The starting design was a 71-residue minibinder that laid two helices against a largely helical surface of a bacterial trans-hexaprenyltranstransferase. All structures and outcomes described here were computed, and no binding was measured.

Target sequence: MEKMRMFGEKIGIAFQIKDDMFDFGTDDVGKPLGIDIKEKKVTLPLIYVLNHAESSEKKRMMSMVKNHNDDPKKIAEIISFVKSNGGLQYAQTQMEKYQQAAFDILNTFPPSEARTGLEQLVRYTTERNK

Starting design: PTLEEQRDAFIDEFAEIALEYIAAIDEIARTAKGRREARRLGRREQNKARRRFLRLLRKNRGTLRALARRL

Predicted structure:
């Protein structure tokens, strides 16, 4: 029971990190970019680059998110800022860390058809293109 | 509810779905009349579990996003 609760937390976080990355252009079918930005939702890729930016640039970007979230040119600039400063790479690394933690938990169980099915679930939720 | 309470509720529901799936697969292993039937029933159970997990994950997007932000 406790292992299954830990597994659920790891895969849930990995799923949401993957979902957050789509806002910045992961080459997925038909999904518009910048929806989270437009809704003023600050997600992991943006948080990372803001925390590592020089303070004047951080202030400028935060102002754009707060005050210009509906401006397509500003949305594009925020996306470019995240992509140019390693935000997607960091998010990918964190997603993979949580995905691996989920696999590690499953590997503590004896091999079984059920374990194989749960492994496929982990891959589906974190490696999906859609 | 607090973020911790929301997390615990998500985790409990996730664990319930996972344990029900495991039990269903174990039952199929004990009762199926051959490899073809076992695979057919197993695939059906996996699809059911996948739909339940995805519904739960989507229902909890806000909670999961808040947890992810602490990274």
């Amino acid at each position: 029971m406790e292992k299954m609760r830990m597994f659920g937390e790891k895969i849930g976080i990995a799923f949401q990190i993957k979902d957050d990355m789509f806002d910045f252009g992961t080459d997925d079918v038909g999904k518009p970019l910048g929806i989270d930005i437009k809704e003023k939702k600050v997600t992991l890729p943006l948080i990372y680059v803001l925390n590592h930016a020089e303070s004047s640039e951080k202030k400028r970007m935060m102002s754009m998110v707060k005050n210009h979230n509906d401006d397509p040119k500003k949305i594009a600039e925020i996306i470019s800022f995240v992509k140019s400063n390693g935000g997607l790479q960091y998010a990918q690394t964190q997603m993979e860390k949580y995905q691996q933690a989920a696999f590690d938990i499953l590997n503590t169980f004896p091999p079984s058809e059920a374990r194989t099915g749960l492994e496929q679930l982990v891959r589906y939720t974190t490696e999906r293109n859609k | 509810p607090t973020l911790e309470e929301q997390r615990d509720a998500f985790i409990d529901e996730f664990a319930e779905i996972a344990l029900e799936y495991i039990a269903a697969i174990d039952e199929i292993a004990r009762t199926a009349k051959g490899r073809r039937e076992a695979r057919r029933l197993g695939r059906r159970e996996q699809n059911k579990a996948r739909r339940r997990f995805l519904r739960l994950l989507r229902k909890n997007r806000g909670t999961l996003r808040a947890l992810a932000r602490r990274l």

On the binder's first helix, Phe10, Ile11 and Phe14 covered the target stretch from Arg5 to Gly12, flanked by salt bridges to target Arg5 and Glu9. Binder Tyr21, Ile22 and Ile25 gathered around target Ala114. The second helix ran from target Gln120, Leu121 and Tyr124 past Phe15 to an acidic patch, where binder Arg61 paired with target Asp19, and binder Arg65 with target Asp20 and Asp36. The binder's C-terminal end reached target Leu44, Ile47 and Tyr98.

## Candidate 1: Ile11Phe/Phe14Tyr

The double replacement Ile11Phe/Phe14Tyr was predicted to destabilize the complex severely. In the starting design, Ile11 lay against target Arg5 and Glu9, and Phe14 against target Phe7, Gly8 and Ile11. The candidate could not be placed reliably on the target. Added bulk may have crowded this close approach between helices, but neither replacement could be blamed alone.

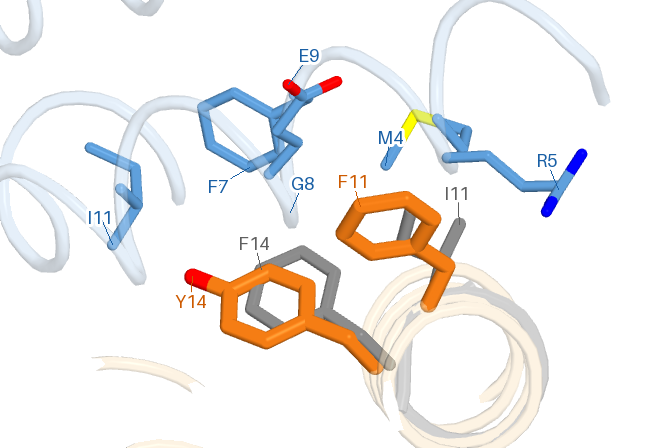
Ile11Phe/Phe14Tyr near target Arg5, Phe7, Gly8, Glu9 and Ile11, with old side chains in gray, new ones in orange and target residues in blue. In every panel, a dashed line is a polar contact in that particular model; the discussion ignores those that don't recur across predictions.

## Candidate 2: Ile22Val

Ile22Val, in the first helix, left predicted stability about the same and was not kept. The shorter valine still touched target Ala114 but no longer reached Leu118, which also lost its contact with binder Phe53. That packing appeared to be dispensable.

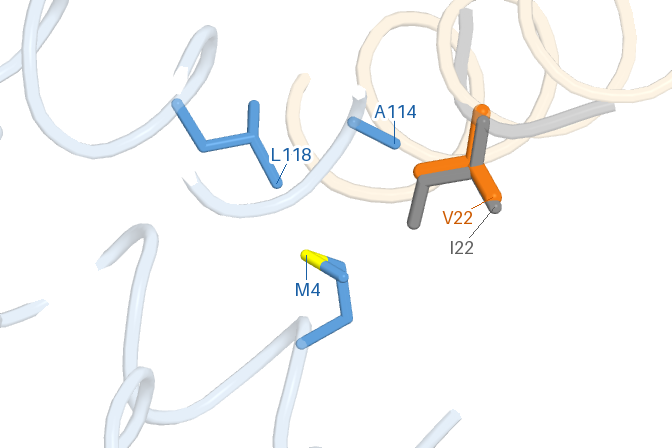
Ile22Val beside target Met4, Ala114 and Leu118.

## Candidate 3: Leu57Arg

In the second helix, Leu57Arg was predicted to destabilize the complex. Arginine rested on target Phe15 as leucine had, while binder Gln46 gained contact with target Leu121 and binder Phe53 parted from target Leu118. The cost may have come from partly burying a charge against a nonpolar surface.

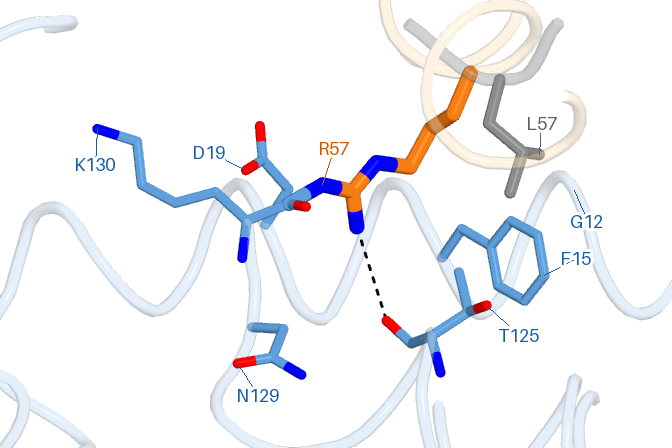
Leu57Arg with target Gly12, Phe15, Asp19 and Thr125.

## Candidate 4: Leu64Ile

A large destabilization was predicted for Leu64Ile. Leucine had fitted against target Gly12 and Gln16, whereas the candidate had no dependable bound arrangement. Isoleucine is the same size but branches nearer the backbone, so shape probably mattered at this second-helix position.

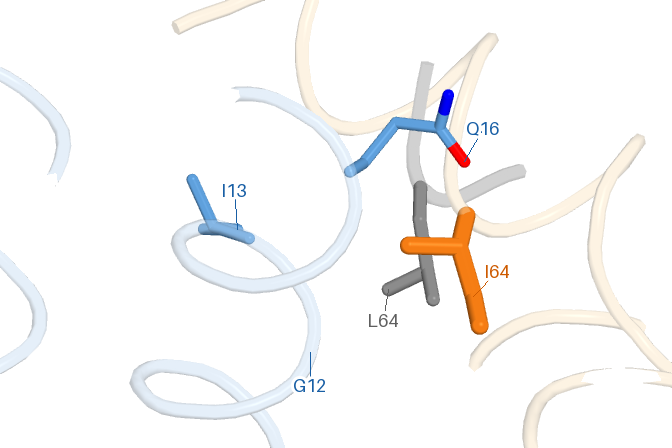
Leu64Ile near target Gly12, Ile13 and Gln16.

## Candidate 5: Phe10Tyr

Phe10Tyr was predicted to stabilize the complex, and it displaced the starting design as the best design so far. Phenylalanine had lain over target Gly12. Tyrosine instead lay on target Gly8 and hydrogen-bonded to its backbone. Glycine leaves the main chain accessible, which plausibly suited a flat ring carrying a hydroxyl.

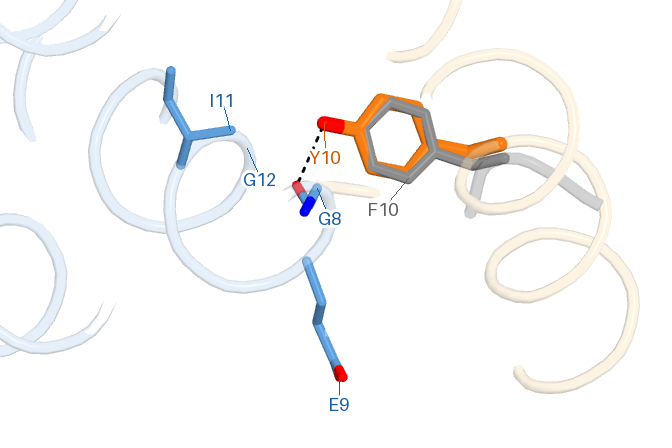
Phe10Tyr alongside target Gly8, Glu9, Ile11 and Gly12.

## Candidate 6: Gln46Tyr

The complex was predicted to be further stabilized by Gln46Tyr, which was carried forward. From the second helix, glutamine had hydrogen-bonded to target Gln120 and the Gly117 backbone. Tyrosine exchanged these bonds for packing across target Gly117, Gln120 and Leu121, and binder Ala15 gained contact with target Met1. Broad coverage by a ring seemed more valuable here than the polar links.

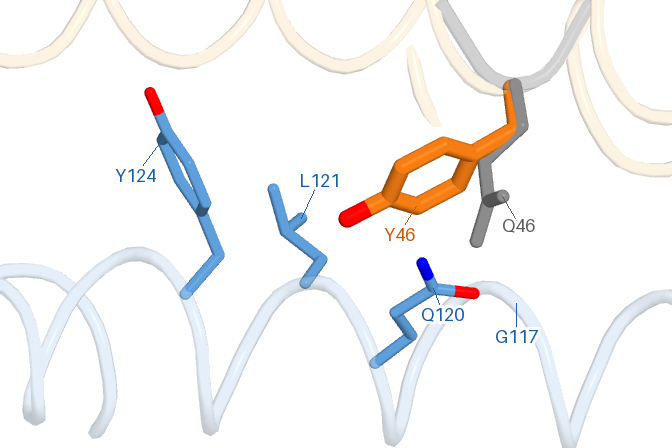
Gln46Tyr with target Gly117, Gln120, Leu121 and Tyr124.

## Candidate 7: Arg50Leu

Arg50Leu made little difference to predicted stability and was set aside. Arginine had leaned on target Leu121 and Tyr124, and leucine retained only Tyr124. Contacts from binder Ala15 to target Met1 and from binder Leu54 to target Tyr124 also lapsed, without evident cost.

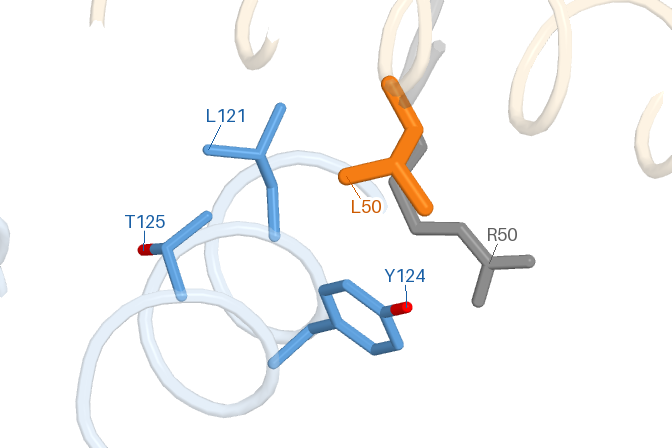
Arg50Leu beside target Leu121, Tyr124 and Thr125.

## Candidate 8: Leu54Val/Leu64Asp

Together, Leu54Val/Leu64Asp were predicted to destabilize the complex. Val54 preserved the contact with target Tyr124, but Asp64 left target Gly12 and Gln16 for Ile13. Binder Tyr10 and Leu71 lost packing, and binder Arg58 approached the like-charged target Arg128, although binder Gly62 gained a backbone hydrogen bond to target Gln16. Losing leucine's fit at position 64 was a plausible cause, but the replacements were not separated.

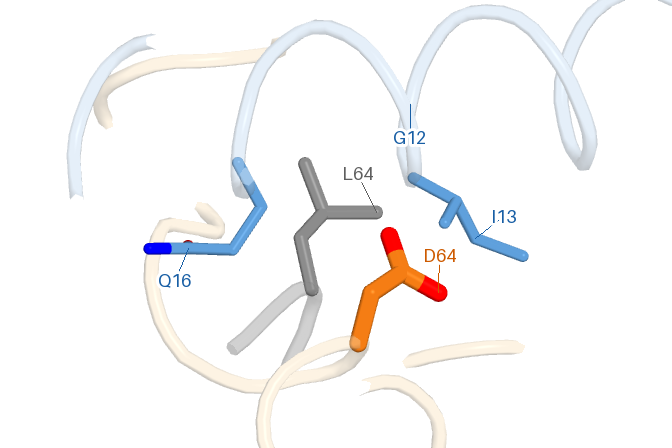
Leu64Asp near target Gly12, Ile13 and Gln16.

## Candidate 9: Leu71Gln

At the binder's C-terminus, Leu71Gln was predicted to stabilize the complex and joined the best design so far. Leucine had touched target Leu44, Gln94 and Tyr98. Glutamine kept only Tyr98 but added a hydrogen bond to it, which may have suited a chain end better than nonpolar packing. Nearby, binder Ala68 met target Ile17, while binder Arg65 came away from target Gln16.

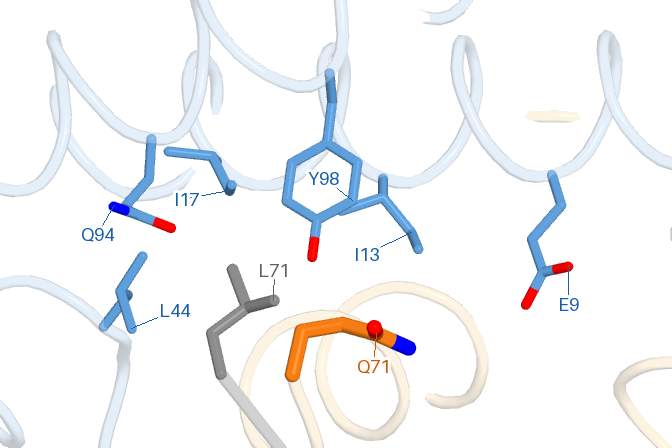
Leu71Gln with target Ile17, Leu44, Gln94 and Tyr98.

## Candidate 10: Tyr46Glu

Tyr46Glu was predicted to destabilize the complex relative to the best design so far. Tyrosine had covered target Gly117, Gln120 and Leu121, and in this design also hydrogen-bonded to the Leu121 backbone. Glutamate merely grazed Gly117 and Gln120, suggesting that a smaller, charged side chain could not stand in for the ring.

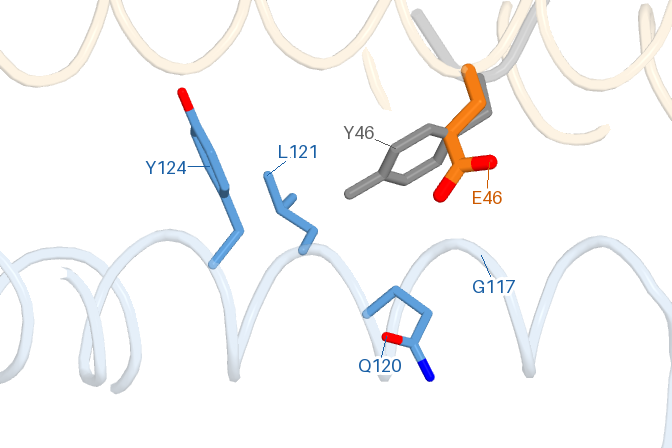
Tyr46Glu beside target Gly117, Gln120, Leu121 and Tyr124.

## Candidate 11: Ala18Asn

The prediction for Ala18Asn, in the first helix, was a destabilized complex. Alanine had sat against target Met4, whereas asparagine touched target Leu118, and binder Ile11 lost its packing against target Glu9. A larger, polar amide was probably ill suited to these nonpolar neighbours.

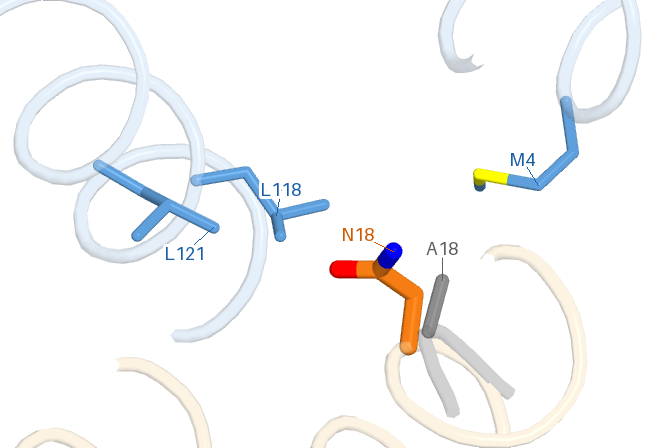
Ala18Asn among target Met4, Leu118 and Leu121.

## Candidate 12: Tyr21Phe

With Tyr21Phe, predicted stability was essentially unchanged, so tyrosine stayed. Both rings covered target Ala114, Gly117 and Leu118, implying that the hydroxyl contributed little. The salt bridge between binder Asp8 and target Arg5 disappeared without a clear penalty.

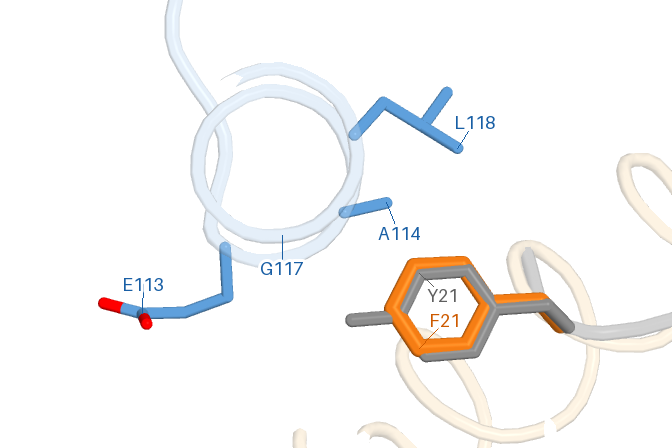
Tyr21Phe with target Glu113, Ala114, Gly117 and Leu118.

## Candidate 13: Arg50Leu/Leu57Met

Arg50Leu/Leu57Met was predicted neither to stabilize nor to destabilize the complex appreciably, and was not adopted. Leu50 again kept target Tyr124 and gave up Leu121, while Met57 held target Phe15 and also reached Gly12. Binder Leu54 and Arg58 gained contact with that phenylalanine, but Arg58 also neared the positive target Arg128. These gains and losses may have been small or may have cancelled.

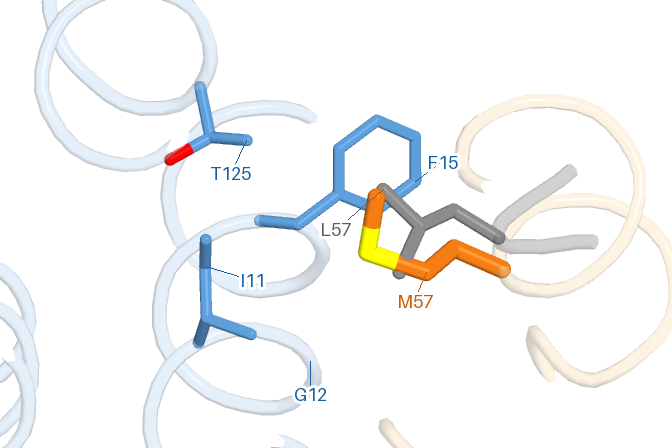
Leu57Met near target Ile11, Gly12, Phe15 and Thr125.

## Candidate 14: Tyr10Asn

Tyr10Asn was predicted to destabilize the complex greatly. Tyrosine's packing and backbone hydrogen bond at target Gly8 vanished, and asparagine found no lasting partner. Contacts shifted elsewhere too, with gains at target Met4 and Arg5 and packing losses at Glu9, Gln16 and Leu118. A polar group apparently needed the ring's reach and surface to be useful here.

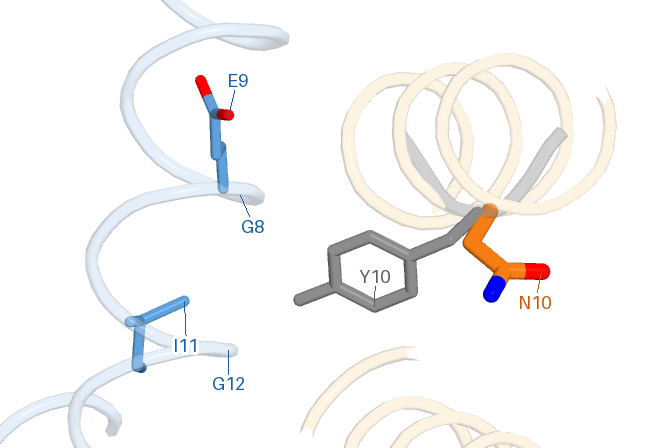
Tyr10Asn alongside target Gly8, Glu9, Ile11 and Gly12.

## Candidate 15: Tyr46Gln

Restoring the starting residue through Tyr46Gln was predicted to destabilize the complex. Glutamine recovered its hydrogen bonds to target Gln120 and the Gly117 backbone and touched Leu121, but tyrosine's wider packing and its bond to the Leu121 backbone were gone. Binder Phe53 also lost target Leu118. This again pointed to a preference for the ring.

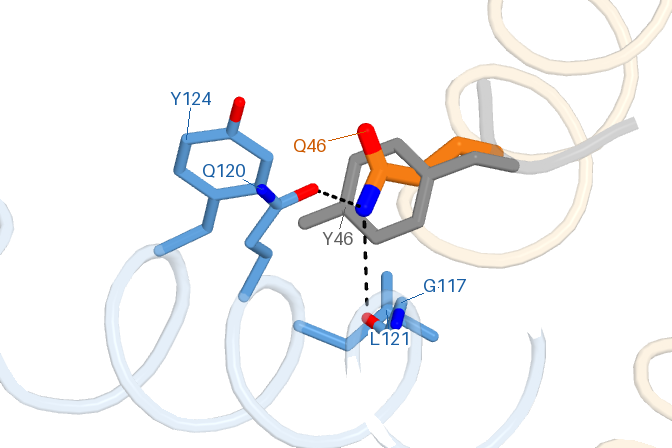
Tyr46Gln with target Gly117, Gln120, Leu121 and Tyr124.

## Candidate 16: Arg69Phe

Near the end of the second helix, Arg69Phe had no clear effect on predicted stability and was not retained. Arginine had touched only target Ile47, whereas phenylalanine also spread over Val42, Thr43 and Leu44, and binder Arg61 gained target Phe15. The contacts did not explain why the extra packing brought no benefit.

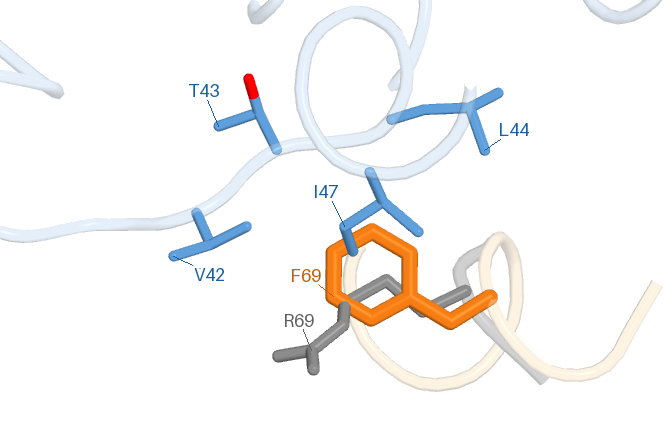
Arg69Phe beside target Val42, Thr43, Leu44 and Ile47.

## Candidate 17: Phe53Val/Arg69Leu

Phe53Val/Arg69Leu was predicted to stabilize the complex, and both replacements were kept. Val53 held target Leu121 but gave up Leu118, while Leu69 extended from target Ile47 onto Val42, Thr43 and Leu44. Binder Ala15 and Leu19 gained target Met4, and binder Leu57 gained target Thr125. A smaller residue at 53 may have let the helices settle, or leucine may have fitted well at 69, but neither was tested alone.

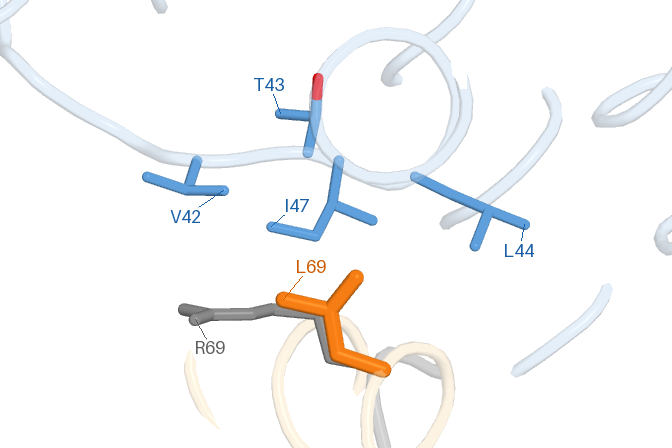
Arg69Leu beside target Val42, Thr43, Leu44 and Ile47.

## The final design and the target's preferences

Candidate 17 was the best overall. It carried Phe10Tyr/Gln46Tyr/Phe53Val/Arg69Leu/Leu71Gln and was predicted to form a far more stable complex than the starting design.

Final design: PTLEEQRDAYIDEFAEIALEYIAAIDEIARTAKGRREARRLGRREYNKARRRVLRLLRKNRGTLRALALRQ

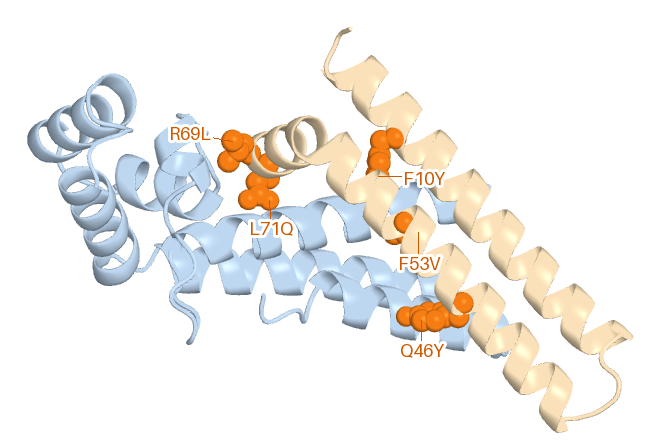
The whole final complex, with the target in pale blue, the binder in pale orange and side chains that differ from the start as orange spheres.

The predictions favored aromatic rings over the target's helical glycines: tyrosine at binder position 10 against target Gly8, tyrosine at 46 against target Gly117 and Leu121, and either tyrosine or phenylalanine at 21. They supported keeping nonpolar binder residues through the core of the interface, namely Ile11 with Phe14, a small Ala18, leucine or possibly methionine at 57, and Leu64. Binder Val53 and Leu69 were favored as a pair, as was a terminal glutamine bonded to target Tyr98. Salt bridges to target Arg5, Glu9, Asp19, Asp20 and Asp36 bordered the final interface, though their value was not tested directly.

Binder positions 22 and 50 tolerated the smaller nonpolar residues tried. The predictions argued against asparagine at 10 or 18, glutamate or glutamine at 46, arginine at 57 and isoleucine at 64, and against the combinations Ile11Phe/Phe14Tyr and Leu54Val/Leu64Asp.